The starting design is an 86-residue minibinder that lays its β-sheet against the target, DOPA 4,5-dioxygenase from Vibrio.

Target sequence: MTLPSKGFEHYHAHVYFDQSTLEKATQLRQRIADKFDLVLGRVHNKPVGPHPCWSYQVLFTQEVFEELIAWLDSHRDGLTVLLHPEAGEFLIDHTQRAGWLGEPVALNLGTKD

Starting binder sequence: SIEKEYKLNSLEEALELAERLLDEFLAQGLKVESRTSEYYENPDNVLVTIYVLARDENGRRRVLYIEIYSDDKKNFYLYAQFAKRR

Co-folded model of the target and the binder:
Amino acid sequence: MTLPSKGFEHYHAHVYFDQSTLEKATQLRQRIADKFDLVLGRVHNKPVGPHPCWSYQVLFTQEVFEELIAWLDSHRDGLTVLLHPEAGEFLIDHTQRAGWLGEPVALNLGTKD
Amino acid sequence: SIEKEYKLNSLEEALELAERLLDEFLAQGLKVESRTSEYYENPDNVLVTIYVLARDENGRRRVLYIEIYSDDKKNFYLYAQFAKRR
Repeated sequence: MTLPSKGFEHYHAHVYFDQSTLEKATQLRQRIADKFDLVLGRVHNKPVGPHPCWSYQVLFTQEVFEELIAWLDSHRDGLTVLLHPEAGEFLIDHTQRAGWLGEPVALNLGTKD
Repeated sequence: SIEKEYKLNSLEEALELAERLLDEFLAQGLKVESRTSEYYENPDNVLVTIYVLARDENGRRRVLYIEIYSDDKKNFYLYAQFAKRR
């Protein structure tokens, strides 16, 4: 577990998966929706943006930072989760400020393609 | 919450639609508390996210969340969620 940088107002969690783990990931998405009053993004069944595999995101704030991250780590069931602030510095937000639950994956950050 | 999905032919069309959805959202007399966005683009794909947190007259949180994405720069998709929180 590596925590994202603290002290920001807004954060994203990205739950990563693929076709073989889609059912597990969508069950987790529903559990997040049931337990937390948070905005959940669309389930993407293909890489989008900087994300190298299938994903959805969870938008959260500093208000639930510790509770959500601990809960995700306990319930992700082997899925990798990227955590980062949305602080207006895209590259820094996804690198120096990012945290990981599970095995990190290489992001497509536009400089290396 | 209310979710809407659209298919569009260009990033410009998707951004114009996002602006109209934002105008519709704000026209309700909401007081904006924060607005964030992300922009990612490379030769083959685009991802834009827009998040607006506001409050209505009763102090209830209202959210507009938009994802614009394309992986071929020919087919563009906009996902929008209008949500009430608390």

In the middle of the sheet, binder Y51, V63 and Y65 cover the target's nonpolar V39 and L59. Binder E5, E67, Y69 and Y79 gather around target R42 and H44, while binder Y40 lies against target G49, P50 and F90. The binder's tail meets target D37.

All structures and effects on binding described here come from computation, not experiment. Each mutant is made from and compared with the reference, the best design so far, which at first is the starting design.

## Positions 38, 67 and 86

What does E38H+E67K+R86L do to the complex?

It is predicted to destabilize it severely and is set aside. In the reference, binder E38 touches target E86 and F90, binder E67 hydrogen-bonds to target H44 and Q57, and the backbone of binder R86 bonds to target D37. The mutant cannot be placed reliably, so its contacts are unknown. Reversing the charge at 67 is a plausible cause, but it is not tested alone.

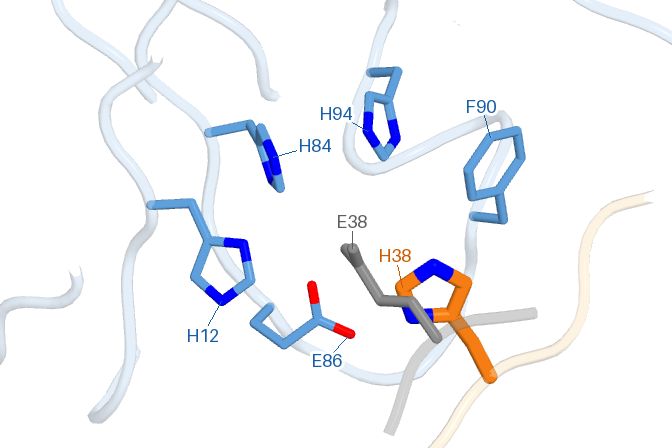
E38H near target H84, E86 and F90, with the old side chain gray, the new one orange and target residues blue. These views use one predicted model apiece and draw its polar contacts as dashes; some don't hold up in repeat predictions, and the text doesn't count them.

## Position 83

How does A83Y fare?

Predicted affinity stays about level, so the reference stands. The alanine has no lasting contact, whereas tyrosine hydrogen-bonds to target D37 and rests against L38 and V39. Binder R85 loses its hold on those last two residues, which suggests that one set of contacts simply replaces another.

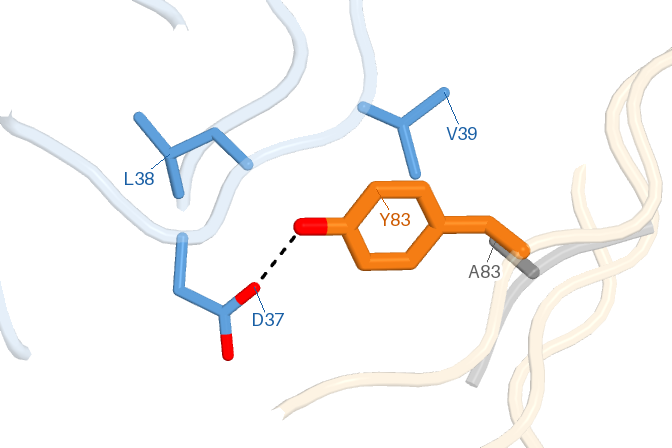
A83Y beside target D37, L38 and V39.

## Position 5

What follows from the charge reversal E5R?

Predicted affinity falls, and E5 stays. The glutamate forms a salt bridge with target R42. Arginine still touches that residue but sets one positive charge beside another, probably turning attraction into repulsion.

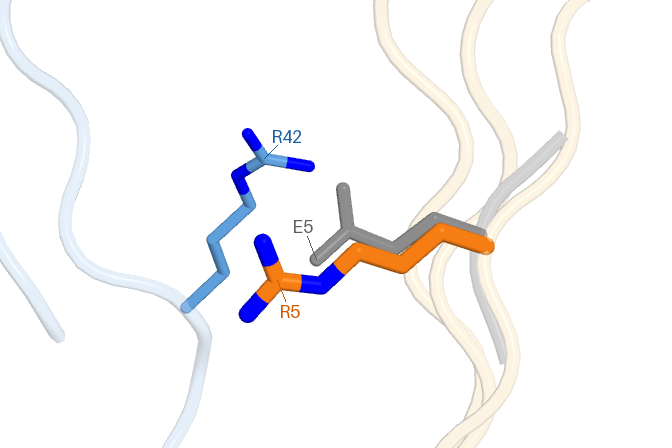
E5R next to target R42.

## Positions 38, 65 and 86

How does E38D+Y65F+R86M compare with the reference?

It is a poorer predicted binder and is dropped. Binder D38 keeps the glutamate's neighbors, and M86 keeps the backbone bond to target D37. Binder F65 still covers target V39 and L59 but, lacking a hydroxyl, touches Q57 without bonding to it. That is the clearest difference, though the three effects cannot be separated.

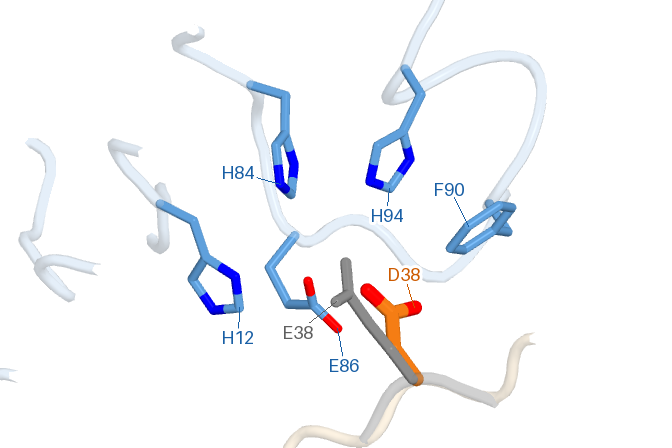
E38D among target H12, E86 and F90.

## Leucine at 65

What happens with Y65L alone?

The replacement is predicted to strengthen binding, and this mutant becomes the reference. Leucine gives up the hydrogen bond to target Q57 but stays against V39 and L59. Binder T49 now bonds to Q57 instead, while binder L47 and Y51 reach target V48 and V39 respectively. A compact aliphatic side chain seems to suit this nonpolar patch and may let the surrounding sheet settle closer.

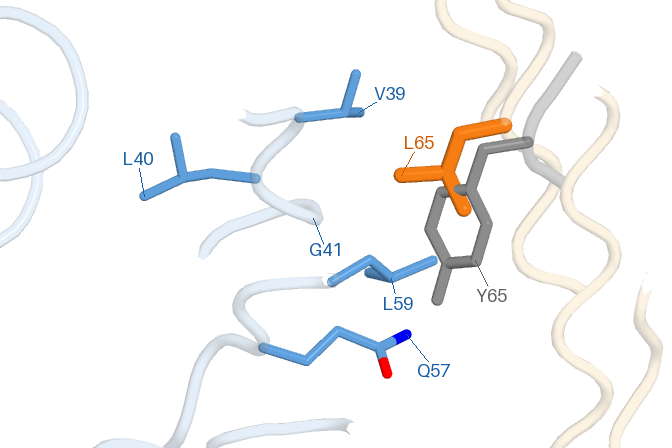
Y65L with target V39, Q57 and L59.

## Positions 38, 45 and 47

Where does E38K+N45D+L47Q take predicted affinity?

It falls steeply, and none of the three is kept. Binder K38 removes a like-charge pairing with target E86 and hydrogen-bonds to H84. However, binder D45 loses the asparagine's bond to the backbone of target G49, and Q47 puts a polar amide where leucine meets target V48. Either could outweigh the apparent gain, or the lysine may itself fit poorly.

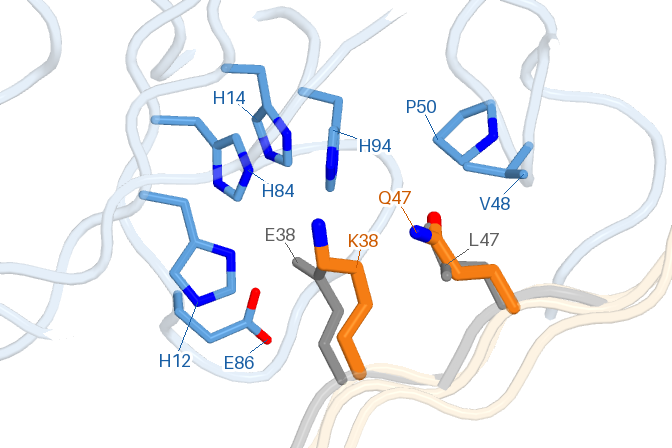
E38K and L47Q with target V48, P50, H84 and E86.

## Positions 51, 79 and 85

What is the effect of Y51L+Y79W+R85L?

Predicted binding is essentially unchanged, and the reference remains. Binder W79 adds target G41 to the existing contact with R42. Meanwhile binder L51 keeps target L59 but loses V39, and L85 gives up the salt bridge to target D37. Gains and losses may cancel, or each may be small.

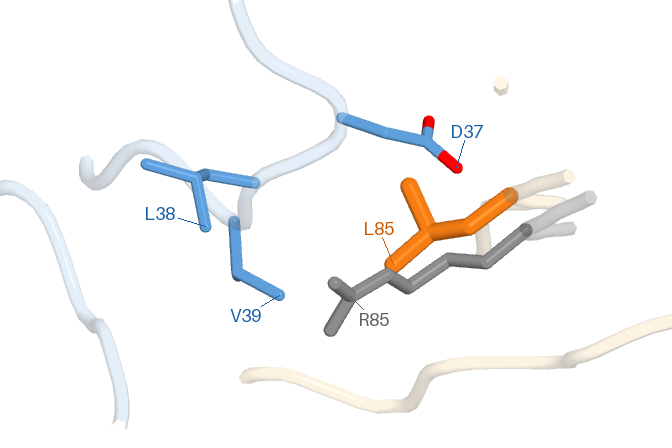
R85L alongside target D37, L38 and V39.

## Positions 40, 79 and 81

How does the complex respond to Y40F+Y79Q+Q81L?

The combination is predicted to destabilize it greatly and is discarded. Binder F40 retains most of the ring's contacts but cannot hydrogen-bond to the backbone of target N108. Binder L81 likewise loses the bond to the backbone of target L40, while Q79 still touches target R42. Bonds from binder N45 and T49 also disappear, so the cost plausibly comes from losing several polar anchors together.

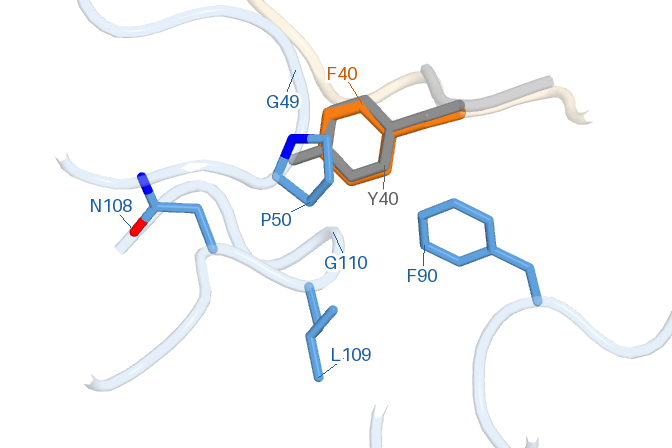
Y40F amid target G49, P50, F90 and N108.

## Lysine at 65

What does L65K change?

It makes a much poorer predicted binder, so leucine stays. Lysine hydrogen-bonds to target Q57 and touches L59, but leaves V39. A charge is probably costly beside this nonpolar patch. Both tyrosine and lysine bond to Q57 and both trail leucine, suggesting that nonpolar fit matters more here than that bond.

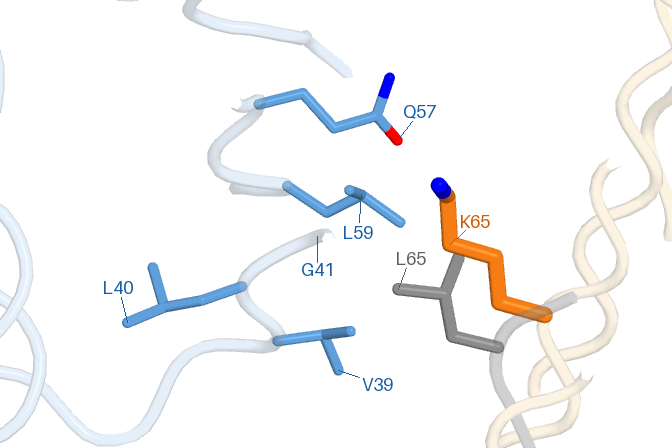
L65K with target V39, Q57 and L59.

## Positions 40, 65 and 79

What comes of Y40L+L65F+Y79R?

These replacements are predicted to weaken binding and are not adopted. Leucine at binder position 40 keeps only target G49 and P50, losing F90 and the stretch from N108 to G110. Binder F65 has the same partners as leucine, while R79 bonds to the backbone of target L40 but approaches the positive R29. The binder shifts and its E5 loses the salt bridge to target R42, so the cause is hard to localize.

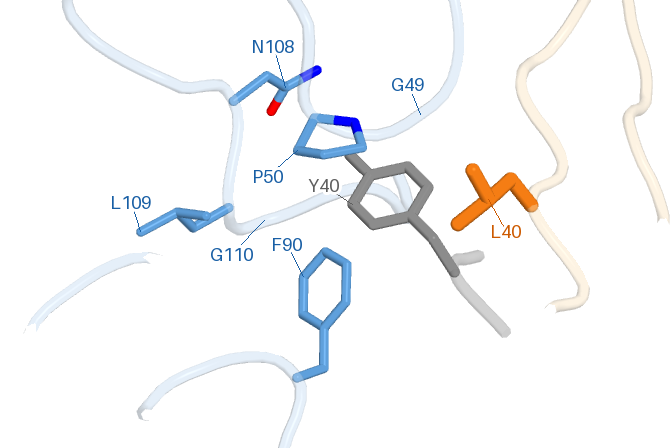
Y40L near target G49, P50, F90 and N108.

## Positions 5, 67 and 79

How does E5Q+E67D+Y79H turn out?

Predicted affinity falls sharply, leaving the reference in place. Binder Q5 loses the salt bridge to target R42, although H79 still touches that arginine. Binder E67 hydrogen-bonds to target H44, Q57 and the R42 backbone, whereas D67 only grazes Q57. Aspartate has the same charge but is one carbon shorter, apparently too short to span these partners.

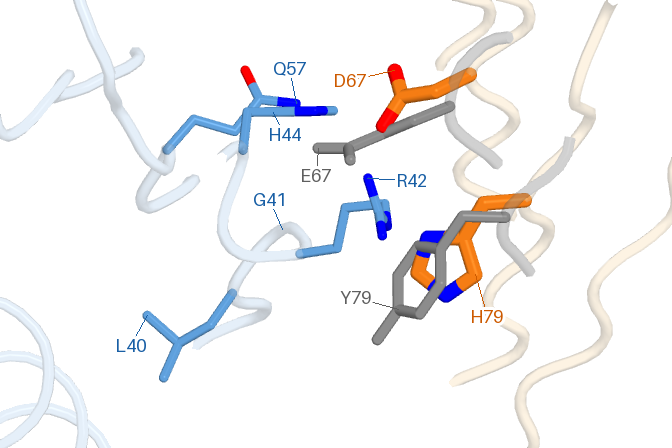
E67D and Y79H facing target R42, H44 and Q57.

## Positions 5, 67 and 69

What does E5L+E67D+Y69F do?

It is predicted to weaken binding drastically and is also left behind. The salt bridge from binder position 5 disappears, and D67 again makes none of the glutamate's hydrogen bonds. Binder F69 rests on target R42 but loses the tyrosine's bond to it, along with contact with H44 and V48. This mutant and the previous one point to the importance of the network around R42, without isolating any member.

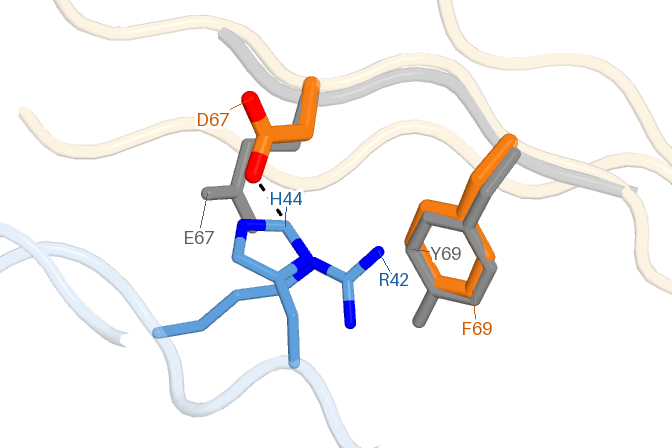
Y69F and E67D near target R42 and H44, with the old binder laid onto the new pose.

## Positions 39, 69 and 79

What is the result of the aromatic exchanges Y39F+Y69W+Y79W?

They are predicted to stabilize the complex, and all three join L65 in the new reference. Binder W69 loses the hydrogen bond to target R42 yet stays against R42, H44 and V48. Binder W79 extends onto target G41 as well as R42, while F39, like the tyrosine, hardly reaches target F90. Broad indole rings can lie favorably against arginine, which may explain the gain. No single replacement earns the credit, and W79 also appears in an earlier neutral mutant.

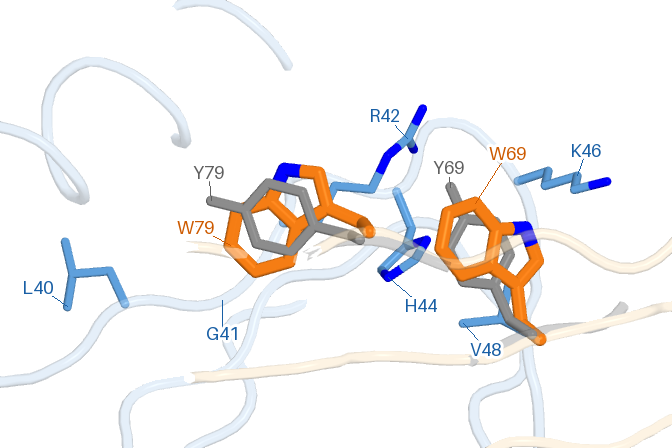
Y69W and Y79W around target G41, R42, H44 and V48.

## Position 22

How does L22I affect the design?

Predicted affinity hardly moves, and L22 is retained. Neither side chain at this helix position makes steady contact with the target. Binder T36 loses a hydrogen bond to target E86, at no evident cost.

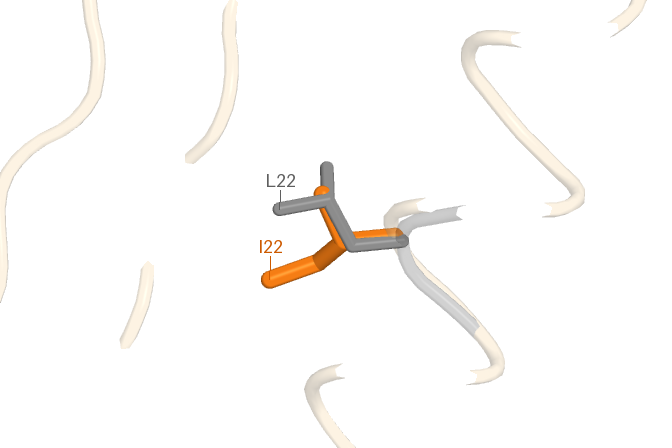
L22I, with no target residue near enough to be drawn.

## Positions 19, 34 and 35

What about E19K+S34T+R35I?

The mutant is a comparable predicted binder and is not carried forward. Binder positions 19, in the helix, and 35, in the second strand, have no stable target partner before or after. Threonine at 34 merely brushes target H10, as serine does.

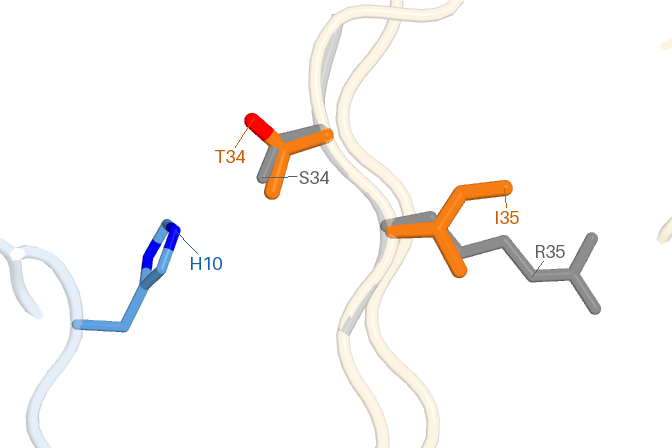
S34T and R35I near target H10.

## Position 85

What does R85F mean for binding?

It is predicted to make little difference, so R85 stays. Arginine forms a salt bridge with target D37 and bonds to the L38 backbone, whereas phenylalanine lies against D37, L38 and V39. Binder R61 gains a hydrogen bond to target D37 as binder R86 loses one. This edge appears to accept either polar or nonpolar contact.

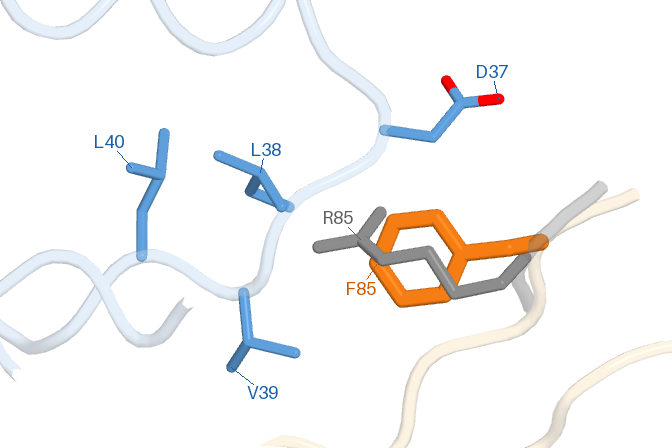
R85F beside target D37, L38, V39 and L40.

## Positions 47, 51 and 71

How does L47F+Y51Q+D71T compare?

Predicted affinity holds roughly steady, and the reference is unchanged. Binder F47 adds target H44 and H51 to its neighbors, but binder Q51 loses target V39, and T71 exchanges a salt bridge with target K46 for a hydrogen bond. The extra contacts may only offset what is given up.

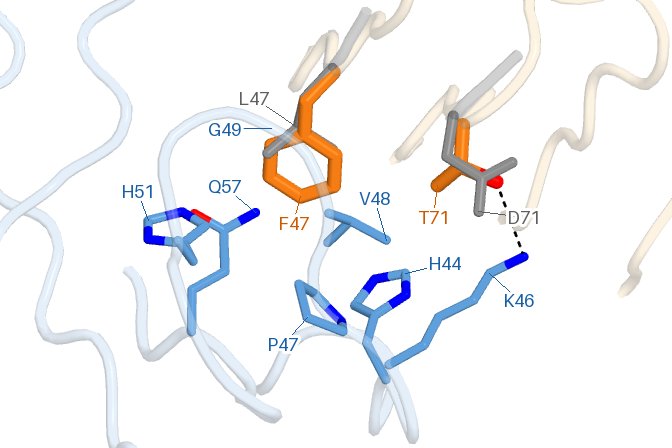
L47F and D71T with target H44, K46, V48 and H51.

## The overall best design

The best design carries Y39F+Y65L+Y69W+Y79W. It is a far better predicted binder than the starting design, and its interface is modelled with confidence.

Final binder sequence: SIEKEYKLNSLEEALELAERLLDEFLAQGLKVESRTSEFYENPDNVLVTIYVLARDENGRRRVLLIEIWSDDKKNFYLWAQFAKRR

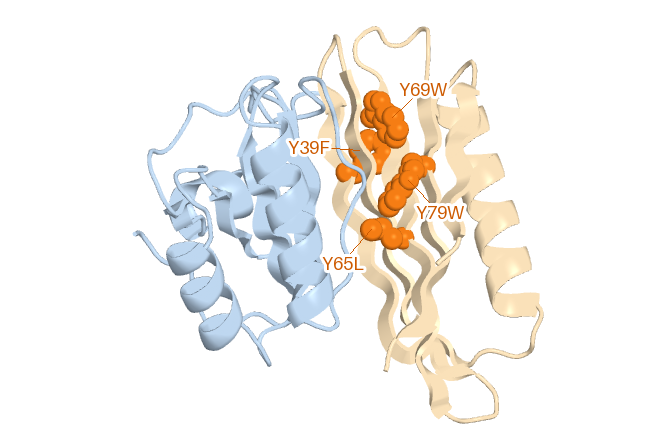
The whole final complex, with the target pale blue, the binder pale orange and side chains that differ from the start as orange spheres.

## What does this target want from a binder?

The predictions favor a compact nonpolar side chain at binder position 65, against target V39 and L59. Leucine outperforms both tyrosine and lysine as a single replacement, leaving target Q57 to bond with binder T49 and E67.

Around target R42 and H44, they favor a negative charge at binder position 5, the full reach of glutamate at 67, and broad aromatic rings at 69 and 79. Binder Y40 and Q81 add hydrogen bonds to the target backbone, at N108 and L40 respectively. Except at position 5, these preferences are inferred from combined replacements and are less certain. Binder positions 83 and 85 appear more tolerant, as do the helix positions tried.

The predictions argue against a positive charge at binder position 5 or 65 and, more tentatively, against shortening or reversing E67 or removing the polar groups that grip the target's backbone.